A binder for this site on an anti-anti-sigma factor from an unclassified Prevotella faces two kinds of chemistry side by side: exposed leucine and aromatic side chains, and a border of positively charged arginine and lysine.

Target sequence: MENDFTIRLEGTTLYIYLGYELTSQNAPELQEALQQYRSQNITKMVFDATDLVYISSLGLRVVTYTYRKFGNSPKIEFVNCDKKIHEIFEITGFTNLINFVEDKARKEQSGVTDIKLQRKLNQLHQQQIDYFAANNDVVMYQMKLGQEDDD

Starting minibinder, 85 residues: MVRTTLYFKTKKNRNFLLKLVKLYKILFNDEDGDDDDDDGGGRMKITYKVGDDYIRVYFYSDDEDENKAIASFFTNAFEKYVSSQ

This is the structural model for those sequences.
């Protein structure tokens, strides 16, 4: 198993490098590692997503875990989040929970430079998006949340 | 424990809503038995009921404001889905 994440505490800010993938296999390990910081005064969590090209549902749970279980309700920041990963946060409802920032200097140090690896990771991204799209056959709808629906 | 309820009167969006509920259970449900050492947060459980032309989604916890916030994330996801179709 390749465990790419790292965690560093600086002041009251926790810096988390996410590596290339946050999978069903390594996301629980990251969540457990983060749990060890719950007793400390953490006011901000910075997820370095510069190299991140895949996130699973258990990866998303890492974010909801920090929202629910850290007593100080730290601010959550994602750095250099890829457009396809950002879309996953949008379609799952969490873009207001997360502050997305760009860091151009950090992006120039990205490890994702192999065209072959990039093609593979793009394919994995598309499979994840297609899963949501394919399982929700599209018929245009009016949503009802206290409004008339057009069933 | 308190409950927040979302009500969706729709046949068309049923499949998406059920998949979204399944995802939110993975993201937010605590296990029965409550043996987690999460001393900070309260226990959370998401359930649902399906009728002929509706789905109700229930958010249970000890914190009504948390229920409403998570329900709002759910609503945001549904509104994004609808607007992108």
């Amino acid at each position: 198993m390749e465990n790419d994440f790292t965690i560093r505490l600086e002041g009251t800010t926790l810096y988390i490098y996410l590596g290339y993938e946050l999978t069903s296999q390594n996301a629980p390990e990251l969540q457990e590692a983060l749990q060890q910081y719950r007793s400390q005064n953490i006011t901000k969590m910075v997820f370095d997503a510069t190299d991140l090209v895949y996130i699973s549902s258990l990866g998303l749970r890492v974010v909801t875990y920090t929202y629910r279980k850290f007593g100080n309700s730290p601010k959550i920041e994602f750095v250099n989040c890829d457009k396809k990963i950002h879309e996953i946060f949008e379609i799952t409802g969490f873009t207001n929970l997360i502050n997305f920032v760009e860091d151009k200097a950090r992006k120039e140090q990205s490890g994702v430079t192999d065209i072959k690896l990039q093609r593979k990771l793009n394919q994995l991204h598309q499979q994840q998006i297609d899963y949501f799209a394919a399982n929700n056959d599209v018929v245009m709808y009016q949503m009802k949340l206290g409004q008339e629906d057009d069933d | 424990m308190v409950r927040t309820t979302l009500y969706f009167k729709t046949k068309k969006n049923r499949n998406f809503l059920l998949k979204l509920v399944k995802l939110y259970k993975i993201l937010f449900n605590d296990e029965d038995g409550d043996d987690d050492d999460d001393d900070g947060g309260g226990r959370m459980k998401i359930t649902y009921k399906v009728g002929d032309d509706y789905i109700r989604v229930y958010f249970y916890s000890d914190d009504e404001d948390e229920n409403k916030a998570i329900a709002s994330f759910f609503t945001n996801a549904f509104e994004k889905y609808v607007s992108s179709q």

Every structure and binding outcome described here is predicted by computation, not measured.

Initially, the binder's first helix sets Leu23, Tyr24, Leu27 and Phe28 against a patch formed by target Leu60, Thr64, Thr92 and Phe94. Its second helix contributes Phe73 and Ala77, while its Asp30 and Glu66 pair with target Arg68. Each round edits the working design, the best binder so far, and edits are carried forward only where stated.

## Round 1: Lys19 and Asp39

Lys19→Ala with Asp39→Gly makes predicted binding much weaker. Shortening the first-helix lysine removes its contact with target Asn135, and loop position 39 no longer grazes target Arg38. The binder shifts, losing a backbone hydrogen bond to target Arg61. Neither edit can be blamed alone.

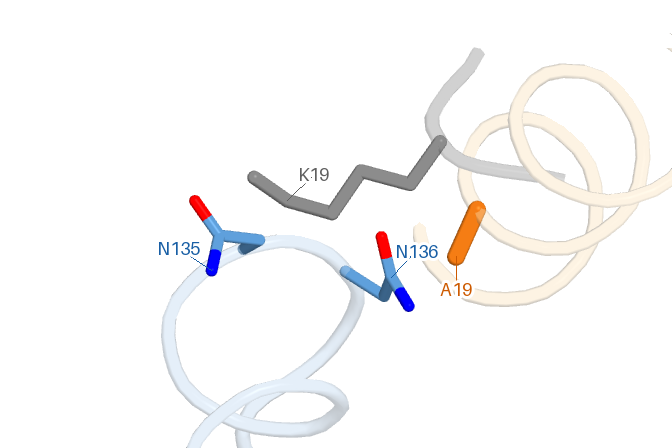
Lys19→Ala, with the old side chain gray, the new one orange, and target Asn135 and Asn136 blue. In every panel, a dashed line is a polar contact in that particular model; the description keeps to bonds found in a majority of the models.

## Round 2: Phe28 and Ala77

With Phe28→Ile and Ala77→Leu, predicted binding is far weaker, and no reliable complex emerges. Phe28 ordinarily covers target Thr64, Arg68 and Phe94, while Ala77 meets target Thr92. Isoleucine may be a poor substitute for the flat ring, or leucine may crowd the alanine's site.

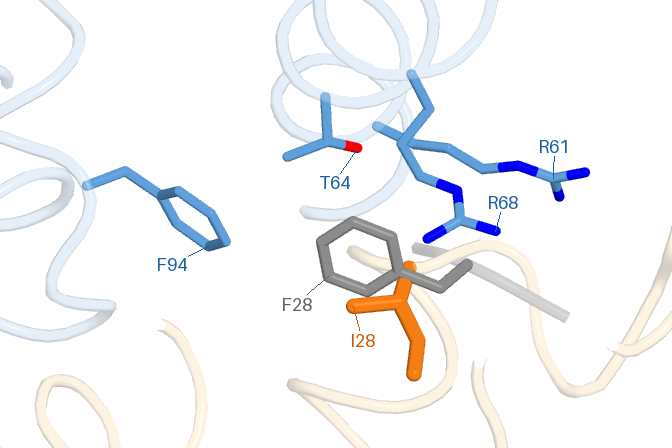
Phe28→Ile beside target Thr64, Arg68 and Phe94.

## Round 3: Lys9

Lys9→Met weakens predicted binding. Neither side chain at this loop position steadily touches the target. The binder moves, gaining backbone hydrogen bonds while its Tyr81 leaves target Asn136, so the contacts offer no clear explanation.

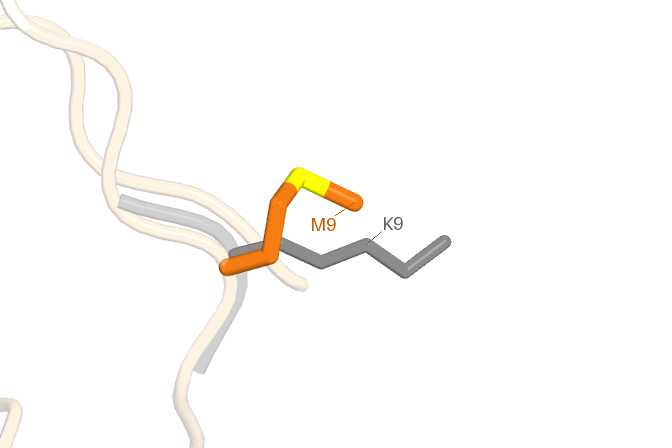
Lys9→Met, with no target residue nearby.

## Round 4: Ala77

Predicted binding is weaker after Ala77→Ser. Serine keeps the contact with target Thr92 and adds a hydrogen bond to the backbone of target Ile91 as the binder shifts. That bond may not repay the cost of stripping water from the hydroxyl.

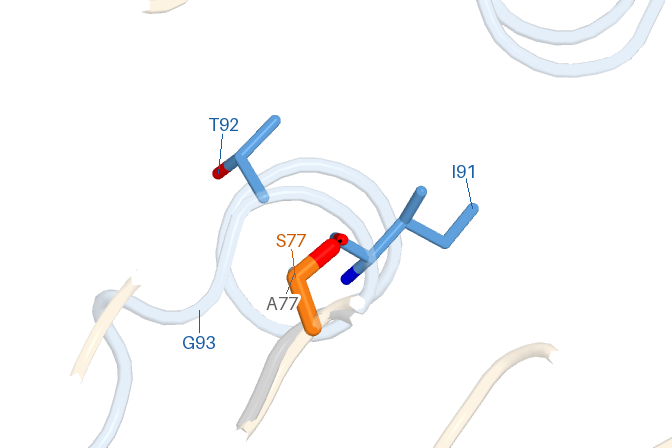
Ala77→Ser beside target Ile91, Thr92 and Gly93.

## Round 5: Ala77

Ala77→Asn gives much weaker predicted binding and leaves the binder's placement uncertain. Taken with the serine and leucine variants, this suggests that the spot against target Thr92 suits a side chain that is both small and nonpolar.

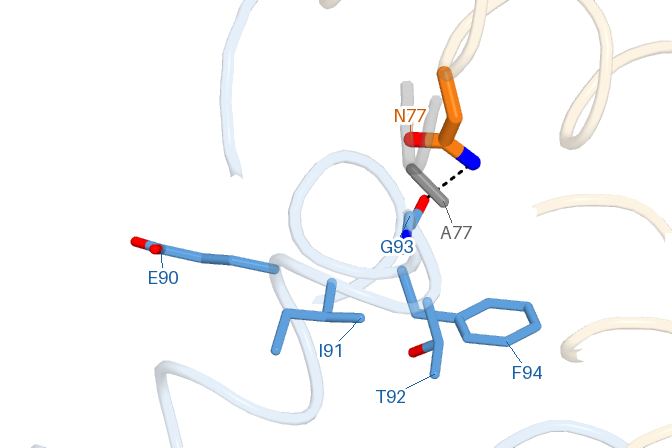
Ala77→Asn near target Ile91, Thr92 and Phe94.

## Round 6: Phe73 and Glu79

Together, Phe73→Tyr and Glu79→Met weaken predicted binding. Phenylalanine reaches target Tyr67, Phe94 and Leu97, whereas tyrosine, in a shifted complex, keeps only Tyr67. The added hydroxyl may suit this nonpolar surface poorly, although position 79, which makes no lasting contact, could contribute indirectly.

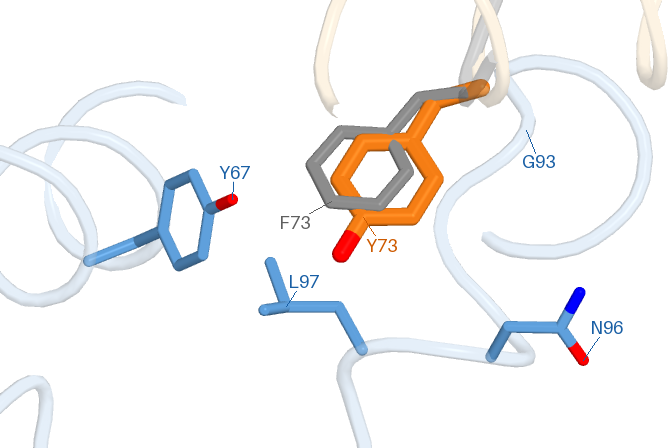
Phe73→Tyr near target Tyr67, Asn96 and Leu97.

## Round 7: Asn13

Asn13→Asp strengthens predicted binding and enters the working design. This first-helix position holds no steady contact before or after, so the effect appears indirect. The binder resettles, bringing its Phe16 against target Ile91 and its Leu23 against target Ser57, while losing other contacts, including a salt bridge to target Glu90.

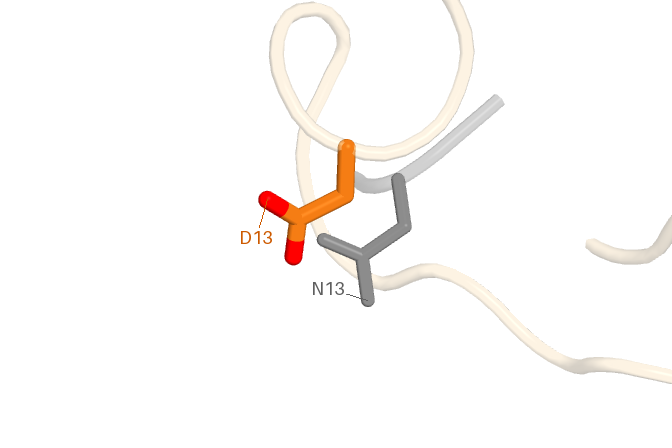
Asn13→Asp, with no target residue in range.

## Round 8: Leu27 and Phe73

After Leu27→Glu and Phe73→Leu, predicted binding is much weaker, with no dependable bound arrangement. Leu27 normally nestles among target Leu60, Arg61, Thr64 and Phe94, where burying a carboxylate is probably costly. Removing the ring that meets target Tyr67 and Phe94 may also hurt.

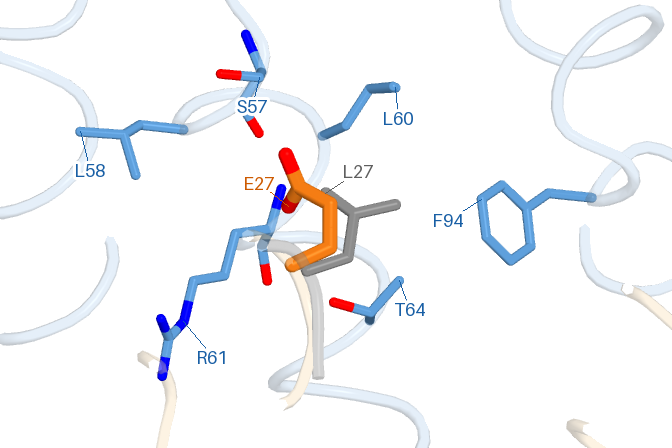
Leu27→Glu among target Leu60, Arg61, Thr64 and Phe94.

## Round 9: Lys12 and Met44

Lys12→Leu plus Met44→Ser leaves predicted binding far weaker and the docking unresolved. Beforehand, Lys12 in the first helix has no stable target partner, and the loop's Met44 only brushes target Arg68. Such sparse contacts do not explain the loss.

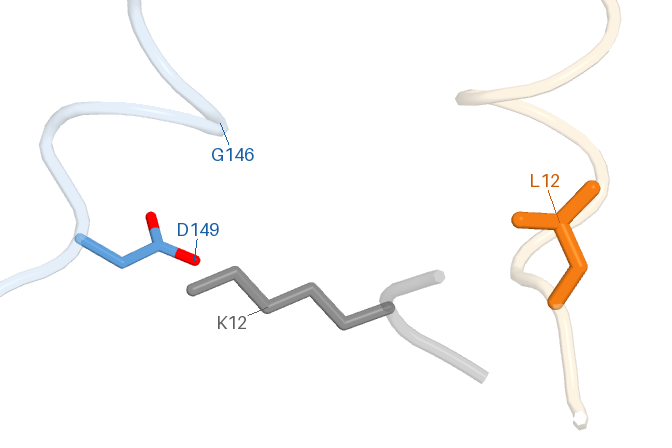
Lys12→Leu near target Gly146 and Asp149.

## Round 10: Leu27 and Phe28

Combining Leu27→Asn with Phe28→Tyr greatly weakens predicted binding, and the binder cannot be placed reliably. Both original residues lie against target Thr64 and Phe94. Each edit adds polarity there, so either could spoil the hydrophobic fit.

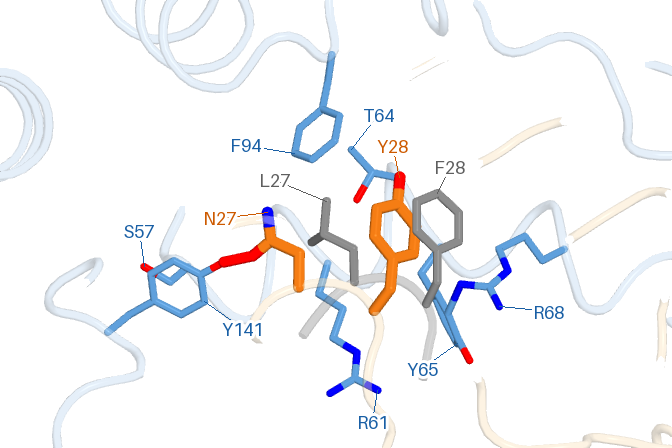
Leu27→Asn and Phe28→Tyr near target Arg61, Thr64, Arg68 and Phe94.

## Round 11: Leu20

Leu20→Asn yields weaker predicted binding. Both side chains skim target Ile91 and Thr92, but binder Leu23 now loses target Ser57. Asparagine is more polar and less favorable in helices than leucine, and may unsettle the first helix.

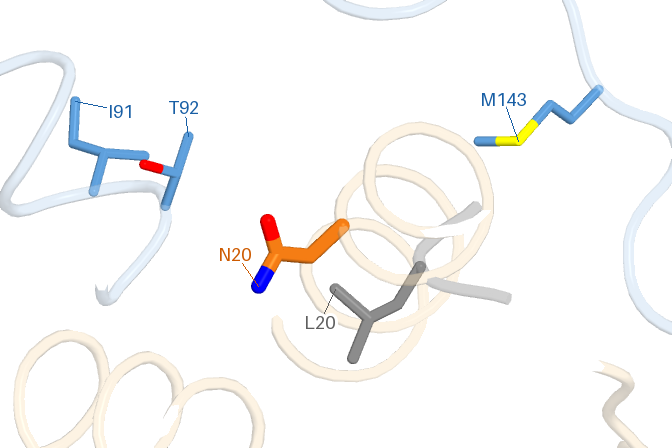
Leu20→Asn beside target Ile91, Thr92 and Met143.

## Round 12: Leu27

With Leu27→Asp alone, predicted binding is much weaker and no convincing complex forms. This isolates position 27. A short, charged side chain apparently cannot replace leucine against target Leu60 and Phe94, even with the target's positive Arg61 close by.

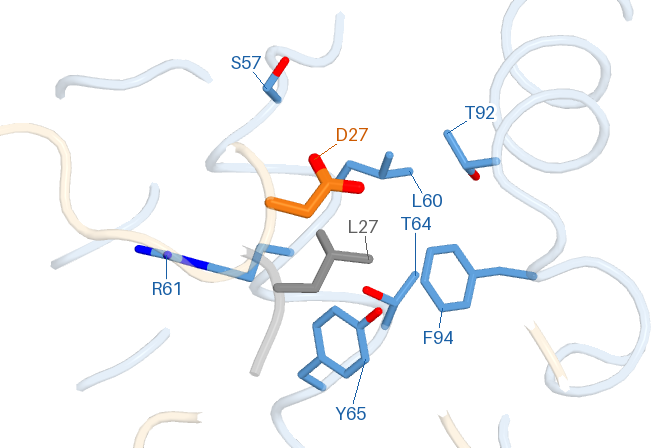
Leu27→Asp among target Leu60, Arg61, Thr64 and Phe94.

## Round 13: Asp37 and Asp63

Asp37→Gly and Asp63→Asn make predicted binding stronger, and both are kept. Each removes a negative charge from a loop position that has no persistent target contact in either form. Binder Ala77 regains target Thr92, but the cause of the gain remains unclear.

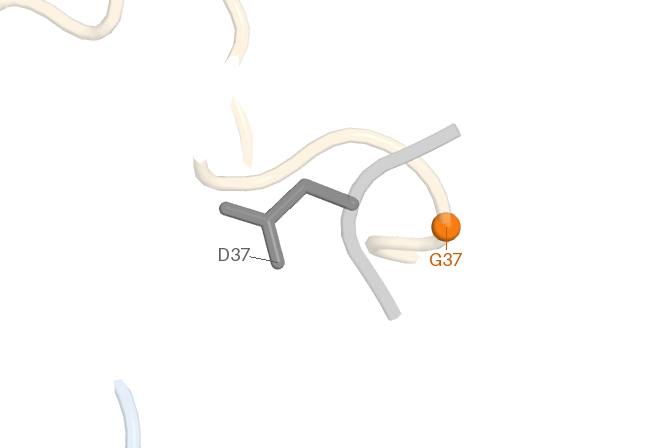
Asp37→Gly, with no target residue close by.

## Round 14: Phe16

Predicted binding becomes weaker with Phe16→Ile. The first-helix ring lightly touches target Ile91, and isoleucine loses that contact. Its shorter reach may be responsible, though the lost contact is slight.

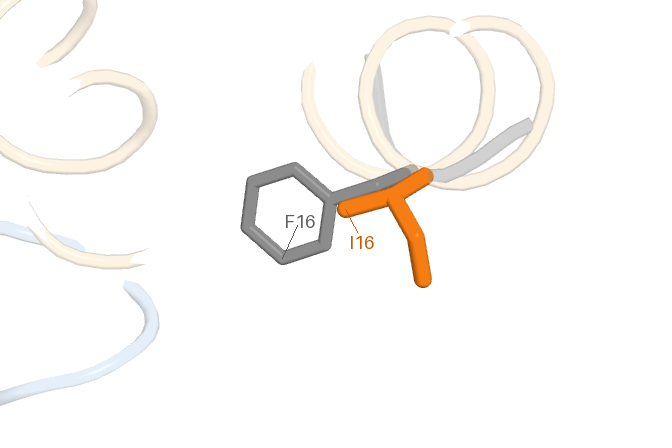
Phe16→Ile, with no target residue near enough to show.

## Round 15: Tyr48 and Ile70

Tyr48→Phe with Ile70→Lys produces far weaker predicted binding and no trustworthy placement. Tyr48, on a strand, has no regular target contact, while Ile70 in the second helix rests on target Tyr67. A charge at that nonpolar contact is a plausible cause, but the edits are not separated.

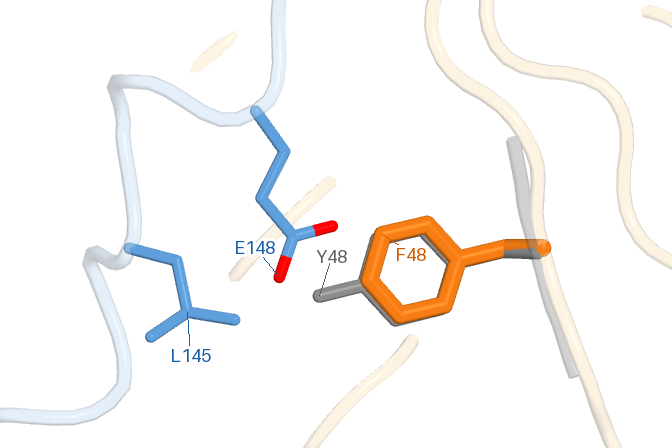
Tyr48→Phe near target Leu145 and Glu148.

## Round 16: Lys19 and Leu27

With Lys19→Ala and Leu27→Val, predicted binding is stronger, and the working design takes both. Valine preserves leucine's contacts, including the backbone hydrogen bond to target Thr64. Ala19 sits against target Gln142, whereas lysine only grazes target Val139 and Met143.

The binder shifts so that its Lys12, Leu20 and Leu23 meet target Gly146, Thr92 and Val139, respectively, at some cost to second-helix packing. Smaller side chains may let the first helix settle closer. Lys19→Ala also appears in the losing pair of round 1, so it cannot be called helpful on its own.

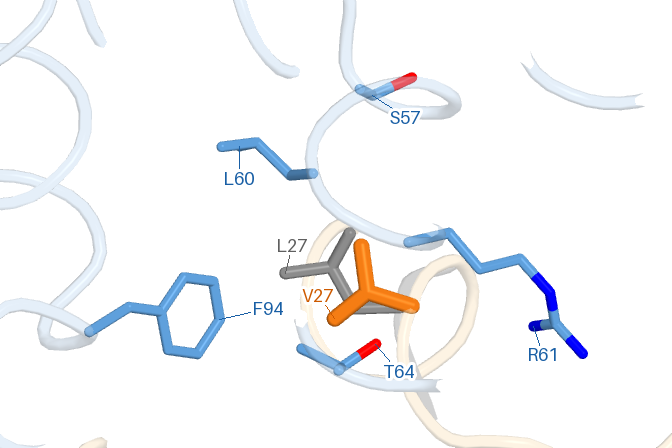
Leu27→Val among target Leu60, Arg61, Thr64 and Phe94.

## Round 17: Val27 and Glu66

Val27→Gly and Glu66→Asp sharply weaken predicted binding, leaving the complex ill defined. Glycine removes the side chain facing target Leu60 and Phe94 and may loosen the helix. Aspartate keeps the charge but may be too short for the salt bridge to target Arg68.

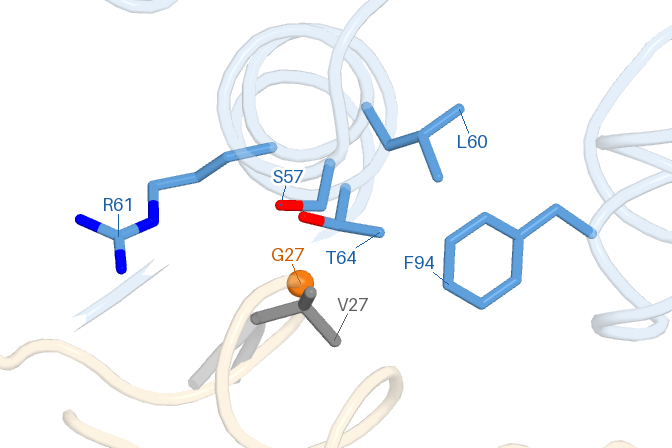
Val27→Gly beside target Leu60, Arg61, Thr64 and Phe94.

## Round 18: Leu23 and Asp35

Following Leu23→Trp and Asp35→Arg, predicted binding is much weaker, without a credible docking. Leu23 is surrounded by target Ser57, Leu60, Thr92, Val139, Met140 and Met143, probably leaving little room for tryptophan. In the loop, arginine would replace a salt bridge to target Arg38 with like charges.

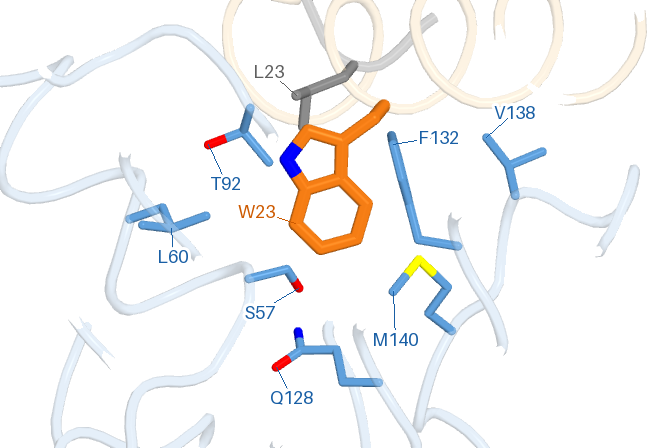
Leu23→Trp near target Ser57, Leu60, Thr92 and Met140.

## The resulting design

The best design is that of round 16, carrying Asn13→Asp, Lys19→Ala, Leu27→Val, Asp37→Gly and Asp63→Asn. Its predicted binding is much stronger than the starting design's, and its interface is modelled with confidence.

Final sequence: MVRTTLYFKTKKDRNFLLALVKLYKIVFNDEDGDDDGDDGGGRMKITYKVGDDYIRVYFYSDNEDENKAIASFFTNAFEKYVSSQ

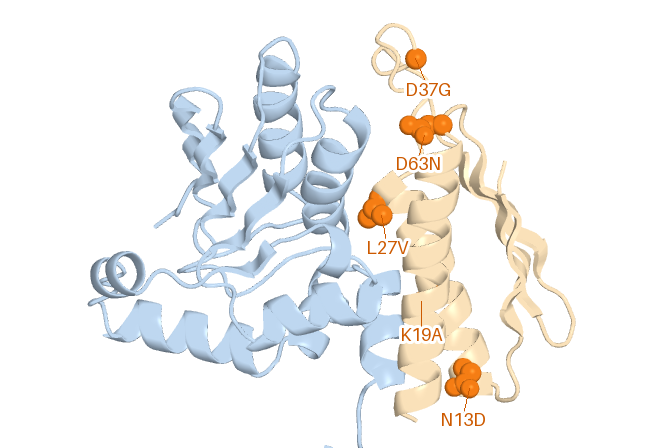
The final complex, with the target pale blue, the binder pale orange and side chains that differ from the start as orange spheres.

## What the target asks of a binder

The predictions favor a helix that lays Leu23, Tyr24, Val27 and Phe28 across the patch around target Leu60, Thr92 and Phe94. Binder position 27 suits an aliphatic residue, leucine or valine, while Phe16 and Leu20 extend the nonpolar face to target Met143. On the second helix, they favor nonpolar Ile70 and Phe73 against target Tyr67, and a small alanine at binder position 77.

Around this core, binder acids meet target bases: Asp30 pairs with Arg68 and Lys69, Glu66 with Arg68, and Asp35 and Asp39 with Arg38.

In the binder, the predictions most directly disfavor aspartate at 27, polar residues at 20 and 77, and isoleucine at 16. Paired edits also caution against bulk at 23, glycine at 27, charge at 70, replacing the phenylalanines at 28 and 73, and shortening or reversing the bridging acids. Edits away from the interface move predicted binding in both directions, so a lack of contacts does not make a position safe to change.